# Fitting a minibinder to a bacterial UPF0213 protein

How does a small helical protein grip a surface where greasy and charged groups sit side by side? Nonpolar side chains need a close fit, charges need suitable partners, and any polar group that gives up water needs something in return. That is the problem posed by this site on the bacterial UPF0213 protein in the ldhD 5' region, whose sequence here may represent a single domain.

Target sequence: MEAPSENGFYFYVLWCADQTLYTGYTVNLKQRVARHNSGQGAKYTRVPKRRPVQLLYYESFENQHDAMSAEYFFKKQSRKEKLKYLKNNGVIVTTFSH

Starting minibinder, 87 residues: MKEEIKERLLELLNEAYELVKKQGRENRAEYVEILIKDAKNDPEKVIKDAIFFFKVMQSEVENITKEDFEEYKEFEKEMKKLLKKLQ

Structure prediction before any mutation:
């Protein structure tokens, strides 16, 4: 999924290279994804095995409260619930056995 | 009375901004910066958004110290006091 370059209030979900999900909030999604991939993002994505990250899903909001609220509630979901939410929004991930 | 509430609100938000900034949490500091900008024009909304923000910061315990957790808890408590005074 291609990140918008314009400023806004974004809730977003990354697919990490270790097949884990990262949930975030930002005002500049394109820049934030680039920072994750450069190792200058969150503690979670600074671990080399988790990069590169892939923008899996995002929603834009009219204000920062609603975007961060979406982030907060999504973070609390189980992996199964997160994947179901993504599927219901047309996002399907393929897991690979190692 | 309203002016005193706005002054206390700004004091708390600036303290929180410095704490979040020291933690290197740039996106969280950005959130507080917007609260500071809006505080005088819409203090009730800012107080409510701040209460939510401090709950979020408390829930991220693996990214903060026990001292930081207690500070965010105290910020939430102080914001709730301000909300009661305003309503």
């Amino acid at each position: 999924m291609e990140a918008p370059s314009e400023n806004g209030f974004y809730f977003y979900v990354l697919w990490c290279a270790d097949q884990t999900l990262y949930t975030g909030y930002t005002v500049n999604l394109k820049q934030r994804v680039a920072r994750h991939n450069s190792g200058q993002g969150a503690k979670y994505t600074r671990v080399p095995k988790r990069r590169p990250v892939q923008l899996l899903y995002y929603e834009s909001f009219e204000n920062q409260h609603d975007a961060m609220s979406a982030e907060y509630f999504f973070k609390k979901q189980s992996r199964k619930e997160k994947l179901k939410y993504l599927k219901n929004n047309g996002v399907i991930v393929t897991t690979f056995s190692h | 009375m309203k002016e005193e509430i706005k002054e206390r609100l700004l004091e708390l938000l600036n303290e929180a901004y410095e704490l979040v900034k020291k933690q290197g949490r740039e996106n969280r500091a950005e959130y507080v910066e917007i609260l500071i900008k809006d505080a005088k024009n819409d203090p009730e909304k800012v107080i409510k958004d701040a209460i939510f923000f401090f709950k979020v910061m408390q829930s991220e315990v693996e990214n903060i110290t026990k001292e930081d957790f207690e500070e965010y808890k105290e910020f939430e408590k102080e914001m709730k006091k301000l909300l009661k005074k305003l309503q």

All structures and binding changes here come from a computer model's assessment of each variant, not from measurement.

At the start, the binder's second and third helices rest against target Q64, H65, M68, S69 and Y72, with the charged E71 and K75 alongside. Each design mutates the current lead, initially the starting sequence, and is compared with it.

## R28K

Binder R28, in helix 2, packs against target M68 and forms a salt bridge with E71, while lying near the like charge of K75. Weaker or stronger: the binder with R28K?

Result: Weaker, the model predicts, so the lead is unchanged. No reliable pose emerges for reading new contacts. Lysine keeps the charge, so arginine's longer reach and flat, hydrogen-bonding tip may be what matters.

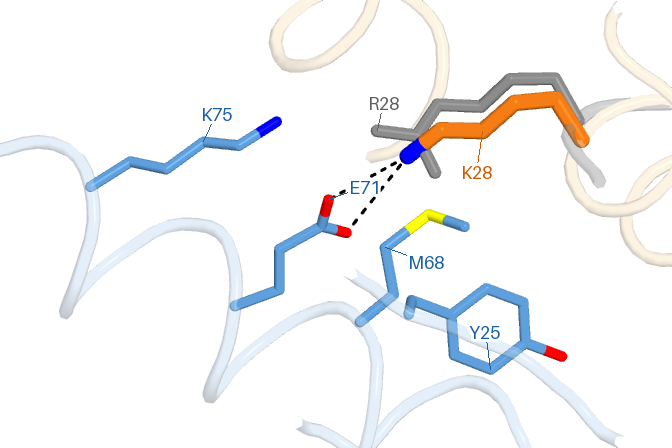
R28K beside target Y25, M68, E71 and K75, with the old side chain gray, the new one orange and target residues blue. The close-ups each come from a single predicted structure, whose polar contacts are dashed; some don't hold up in repeat predictions, and the text doesn't count them.

## I34F

Binder I34, further along helix 2, lies against target Q64. How's binding affected by I34F?

Result: Negatively, in the prediction, and isoleucine stays. The model cannot place this variant with confidence. A rigid aromatic ring may fit poorly in a space that suits a compact, branched side chain.

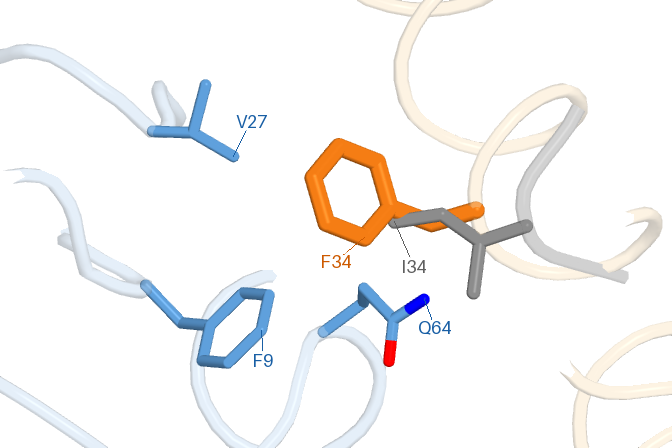
I34F with target F9, V27 and Q64.

## R28F

Phenylalanine puts an uncharged ring where binder R28 touches target M68 and pairs with E71. Is the R28F variant worse at binding than the current lead?

Result: Yes, it is predicted to be far worse, and it is dropped. Its pose is uncertain. A ring could in principle pack against methionine, but it offers E71 no polar partner, which probably adds to the cost of losing arginine.

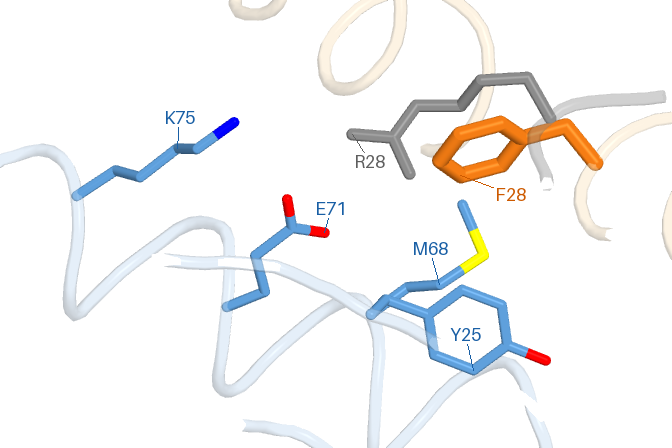
R28F with target Y25, M68, E71 and K75.

## N27D

Binder N27, in helix 2, hydrogen-bonds to the backbone of target Y25. Aspartate has a similar shape but a negative charge. Weaker or stronger: the binder with N27D?

Result: Stronger, by the model's estimate, and this becomes the current lead. D27 only grazes target Y25 and R32. Binder R25 comes near the like charge of target K75, and binder F52 loses its packing on Y72. These contacts do not explain the gain, though attraction toward R32 might contribute.

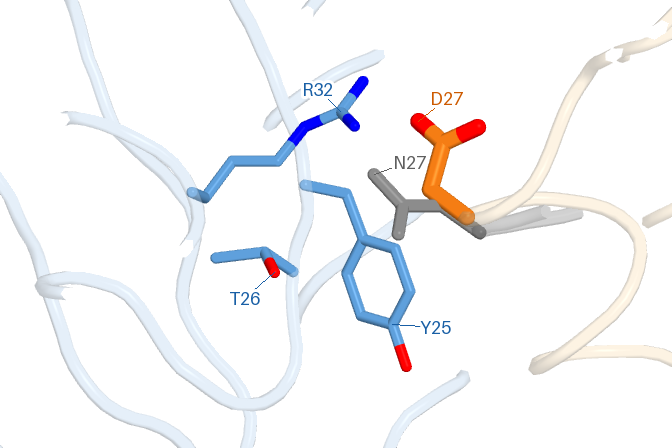
N27D with target Y25, T26 and R32.

## E62Q

Binder E62, in the loop after helix 3, just brushes target K43. Glutamine removes its charge. How's binding affected by E62Q?

Result: It isn't, really, according to the model, so E62 stays. Q62 has no consistent contact with the target. In this pose, the glutamate seems too loosely engaged for its charge to matter much.

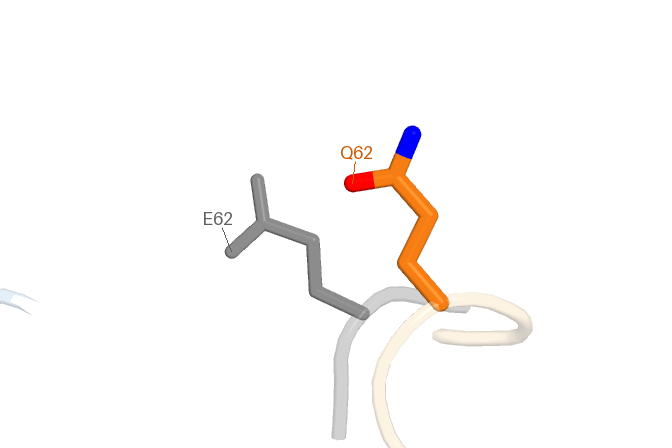
E62Q, with no target residue close enough to be drawn.

## N63D

Binder N63, in the same loop, also makes only glancing contact with target K43. Is the N63D variant worse at binding than the current lead?

Result: No, they're predicted to be comparable, and N63 is retained. D63 still barely reaches K43. An opposite charge nearby apparently adds little when the groups do not pair closely.

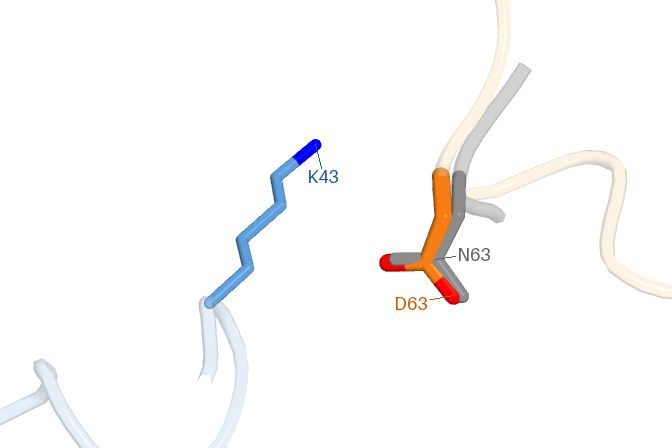
N63D with target K43.

## R28Y

Tyrosine offers a ring and a hydroxyl in place of binder R28, which packs on target M68 and bridges to E71. Weaker or stronger: the binder with R28Y?

Result: Weaker in the model, so arginine remains. Y28 packs against target Y25 and M68 and hydrogen-bonds to E71. Lysine offers charge, tyrosine a flat hydrogen-bond donor, and phenylalanine, the poorest substitute, only a flat surface. Arginine probably suits the spot because it combines these features.

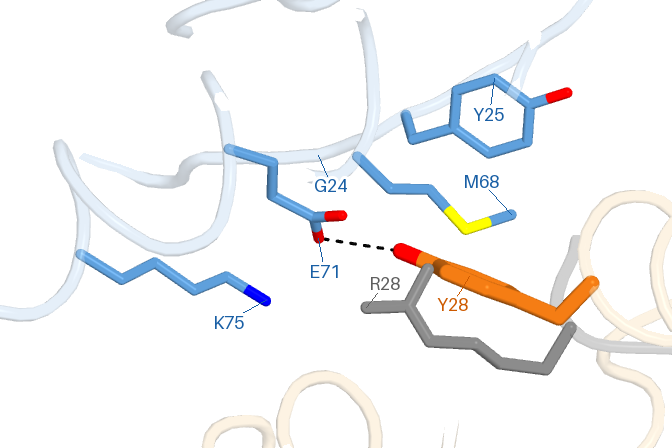
R28Y with target G24, Y25, M68, E71 and K75.

## E60V

Binder E60, in the loop just past helix 3, forms a salt bridge with target K75 but also sits near the negative E71. How's binding affected by E60V?

Result: Negatively, with a large predicted loss, and the lead stands. V60 packs against target Y72 and K75, but the salt bridge is gone, as is the hydrogen bond from binder Y31's backbone to target Q64. Binder R25 also leaves the vicinity of K75. A branched, nonpolar group may suit this charged spot poorly and unsettle the fit elsewhere.

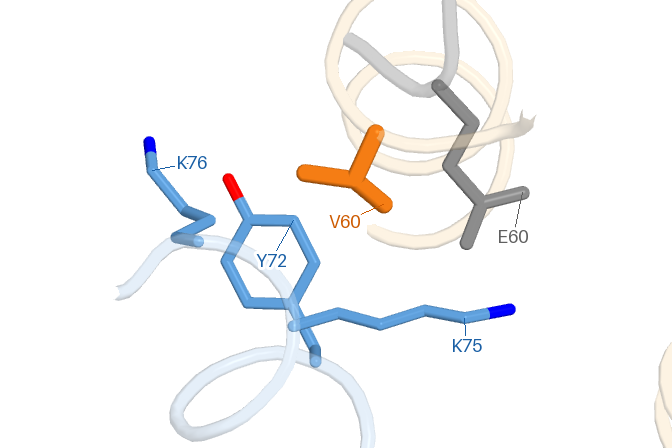
E60V with target Y72, K75 and K76, the old binder laid onto the new pose.

## L35V + D49A

Binder L35, in helix 2, skims target Q64, while binder D49, in helix 3, rests against target H65. Both replacements are smaller. Is the L35V + D49A variant worse at binding than the current lead?

Result: Yes, far worse by prediction, and neither mutation is kept. The model finds no dependable pose. Lost packing at H65 or poorer support between the binder's helices could be responsible, but the two effects cannot be separated.

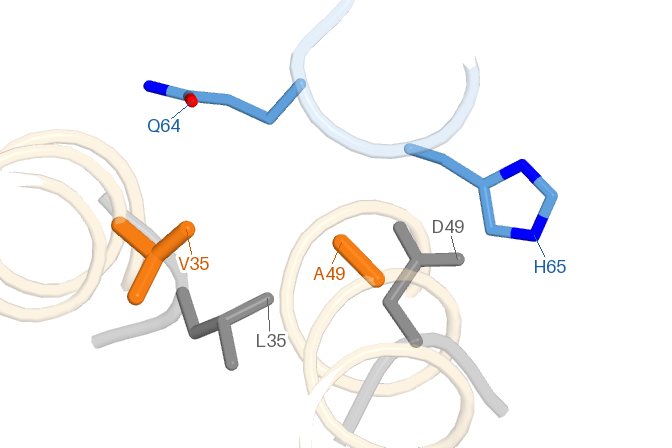
L35V + D49A with target Q64 and H65.

## I34S

Serine is small and polar, unlike binder I34, which packs against target Q64. Weaker or stronger: the binder with I34S?

Result: Much weaker, as computed, so I34 stays. S34 does hydrogen-bond to Q64, but that seems a poor exchange for isoleucine's packing. Since phenylalanine also falls short, the position appears to favor a medium-sized nonpolar group.

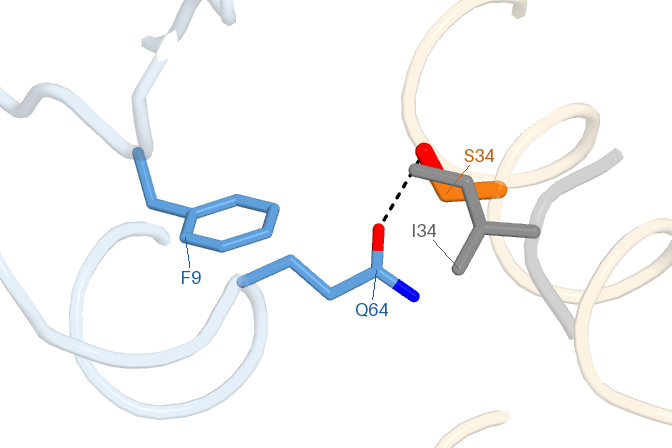
I34S with target F9 and Q64.

## F53L

Binder F53, in helix 3, presses against target M68. Leucine is also nonpolar, but smaller. How's binding affected by F53L?

Result: Positively, the model predicts, and the current lead now carries N27D + F53L. L53 still packs on M68, while binder E30 gains hydrogen bonds to target T26 and the backbone of V27. Less bulk may let helix 2 settle against that part of the target.

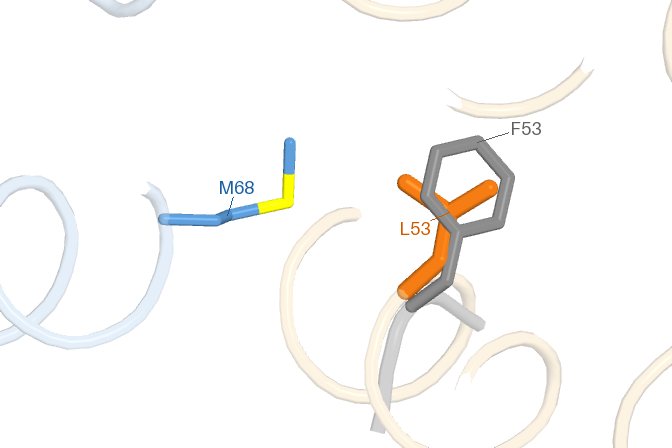
F53L with target M68.

## S59L

Binder S59, at the end of helix 3, lightly touches target Y72. Is the S59L variant worse at binding than the current lead?

Result: Yes, the predicted binding is far worse, and serine is kept. L59 packs against Y72, which by itself does not explain the loss. The extra bulk may hinder the seating of the helix or the loop that follows.

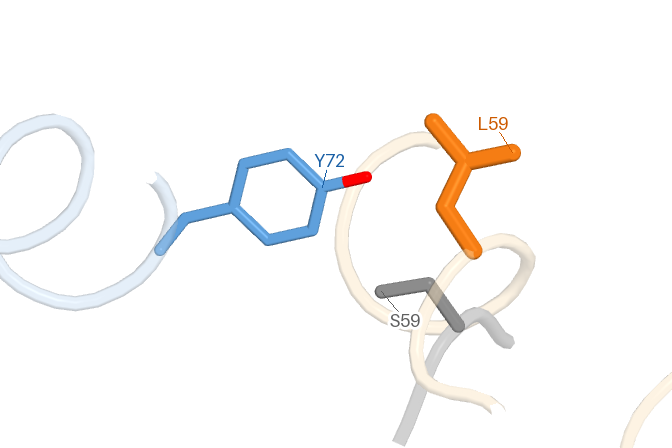
S59L with target Y72.

## R25E + E26Y

Binder R25, in the loop before helix 2, lies near the like charge of target K75. Binder E26, at the start of that helix, forms a salt bridge with target R35. Weaker or stronger: the binder with R25E + E26Y?

Result: Much stronger in the prediction, and both mutations join the current lead. The pose shifts. E25 forms a salt bridge with target R32 and a hydrogen bond to Y22, while Y26 only skims R35 and Q40.

The backbones of binder Q23 and G24 now hydrogen-bond to the target's K43 backbone and to R32, respectively. Binder D27 gains a hydrogen bond to T26 as binder E30 loses its own. D27 also leaves the like charge of E71, and binder R28 comes off M68. Trading repulsion for attraction at position 25 is a plausible cause, but neither mutation is tested alone, so the credit belongs to the pair.

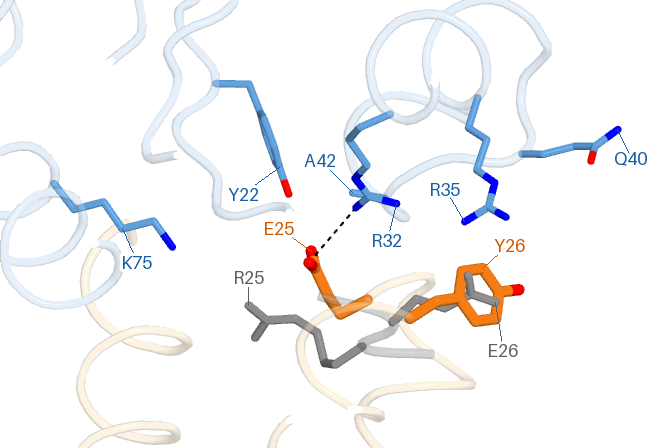
R25E + E26Y with target Y22, R32, R35, Q40, A42 and K75.

## G24N

Binder G24, in the loop after helix 1, uses its backbone to hydrogen-bond to target R32. How's binding affected by G24N?

Result: It isn't, really, as far as the model can tell, and glycine stays. N24 keeps the R32 bond and adds others to the backbone of target Q40 and G41. However, binder Q23 loses its bond to K43, and E25 its bond to Y22. The gains and losses may simply cancel.

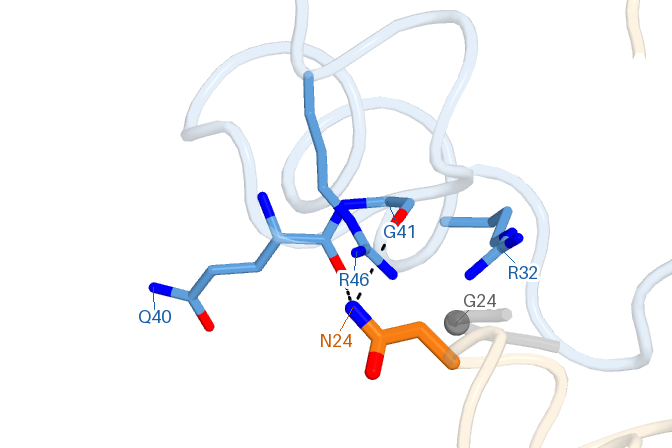
G24N with target R32, Q40, G41 and R46.

## E60S

In the shifted pose, binder E60 hydrogen-bonds to the side chain and backbone of target T23, packs against T23 and K75, and forms a salt bridge with K82. Is the E60S variant worse at binding than the current lead?

Result: No, their computed binding is comparable, and the lead keeps E60. S60 retains only the K75 packing, but binder S59 now meets K75 and binder N63 meets Y22, perhaps compensating. The charge thus seems dispensable here. Valine's cost may reflect its greasy, branched shape, or the earlier pose in which it was tried.

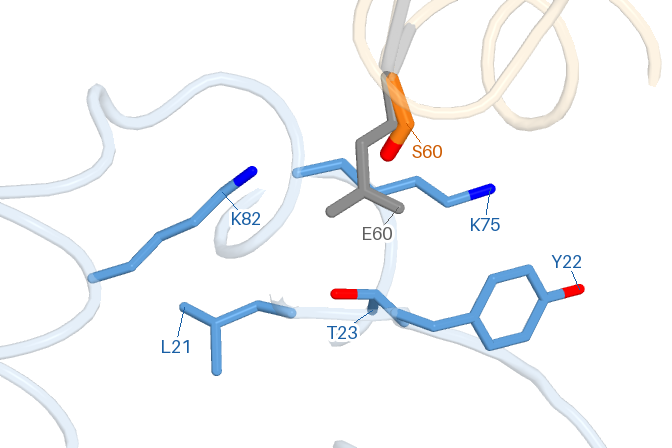
E60S with target L21, Y22, T23, K75 and K82.

## N63D

Binder N63 now hydrogen-bonds to the backbone of target L21 and packs against Y44. Weaker or stronger: the binder with N63D in this setting?

Result: Much weaker, the model predicts, so asparagine remains. D63 packs on target Y22 and Y44 but loses the L21 bond. Binder V56 loses its E71 packing and its backbone bond to K75, and binder E60 loses its bond to the T23 backbone. New contacts from binder Y26 to R35 and from E60 to K75 do not offset this.

Asparagine can donate a hydrogen bond to a backbone carbonyl, whereas charged aspartate cannot. That may be why a swap that was harmless at a loosely engaged position is costly once the residue sits against the target.

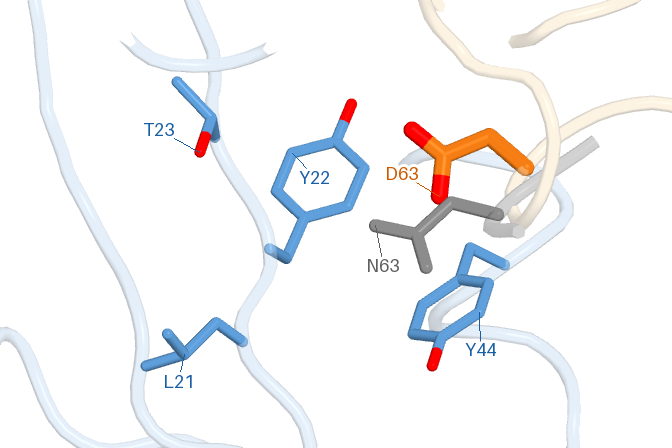
N63D with target L21, Y22, T23 and Y44.

## What this target wants from a binder

The best design carries R25E + E26Y + N27D + F53L. It is predicted to bind far better than the start, with a confidently modelled interface.

Final sequence: MKEEIKERLLELLNEAYELVKKQGEYDRAEYVEILIKDAKNDPEKVIKDAIFLFKVMQSEVENITKEDFEEYKEFEKEMKKLLKKLQ

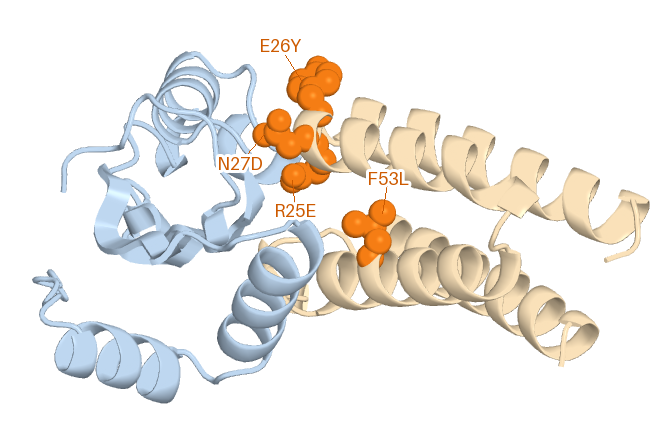
The final complex, with the target pale blue, the binder pale orange and side chains that differ from the start shown as orange spheres.

The predictions favor a nonpolar center: binder Y31, F52 and V56 cover the target helix bearing Q64, H65, M68, S69, E71 and Y72. Nearby, they prefer modest bulk, with leucine over phenylalanine at 53, serine over leucine at 59, and isoleucine at 34, at least in the earlier pose.

Around that center, they favor well-matched polar groups. Binder R28 pairs with target E71, D27 bonds to T26 and V27, and E25, introduced together with Y26, engages R32 and Y22. The binder's backbone at 23 and 24 adds bonds to K43 and R32. On the other flank, binder N63 supplies a neutral amide to the L21 backbone, while position 60 accepts glutamate or serine. Binder E62 and D68 pair with target K82 and K43, though their worth in this pose is untested.

The predictions argue against replacing R28, putting valine at 60, shrinking L35 and D49 together, or charging position 63 once it lies against the target. They also show that a new contact is no guarantee of improvement, and that a mutation needs a fresh look whenever the pose changes.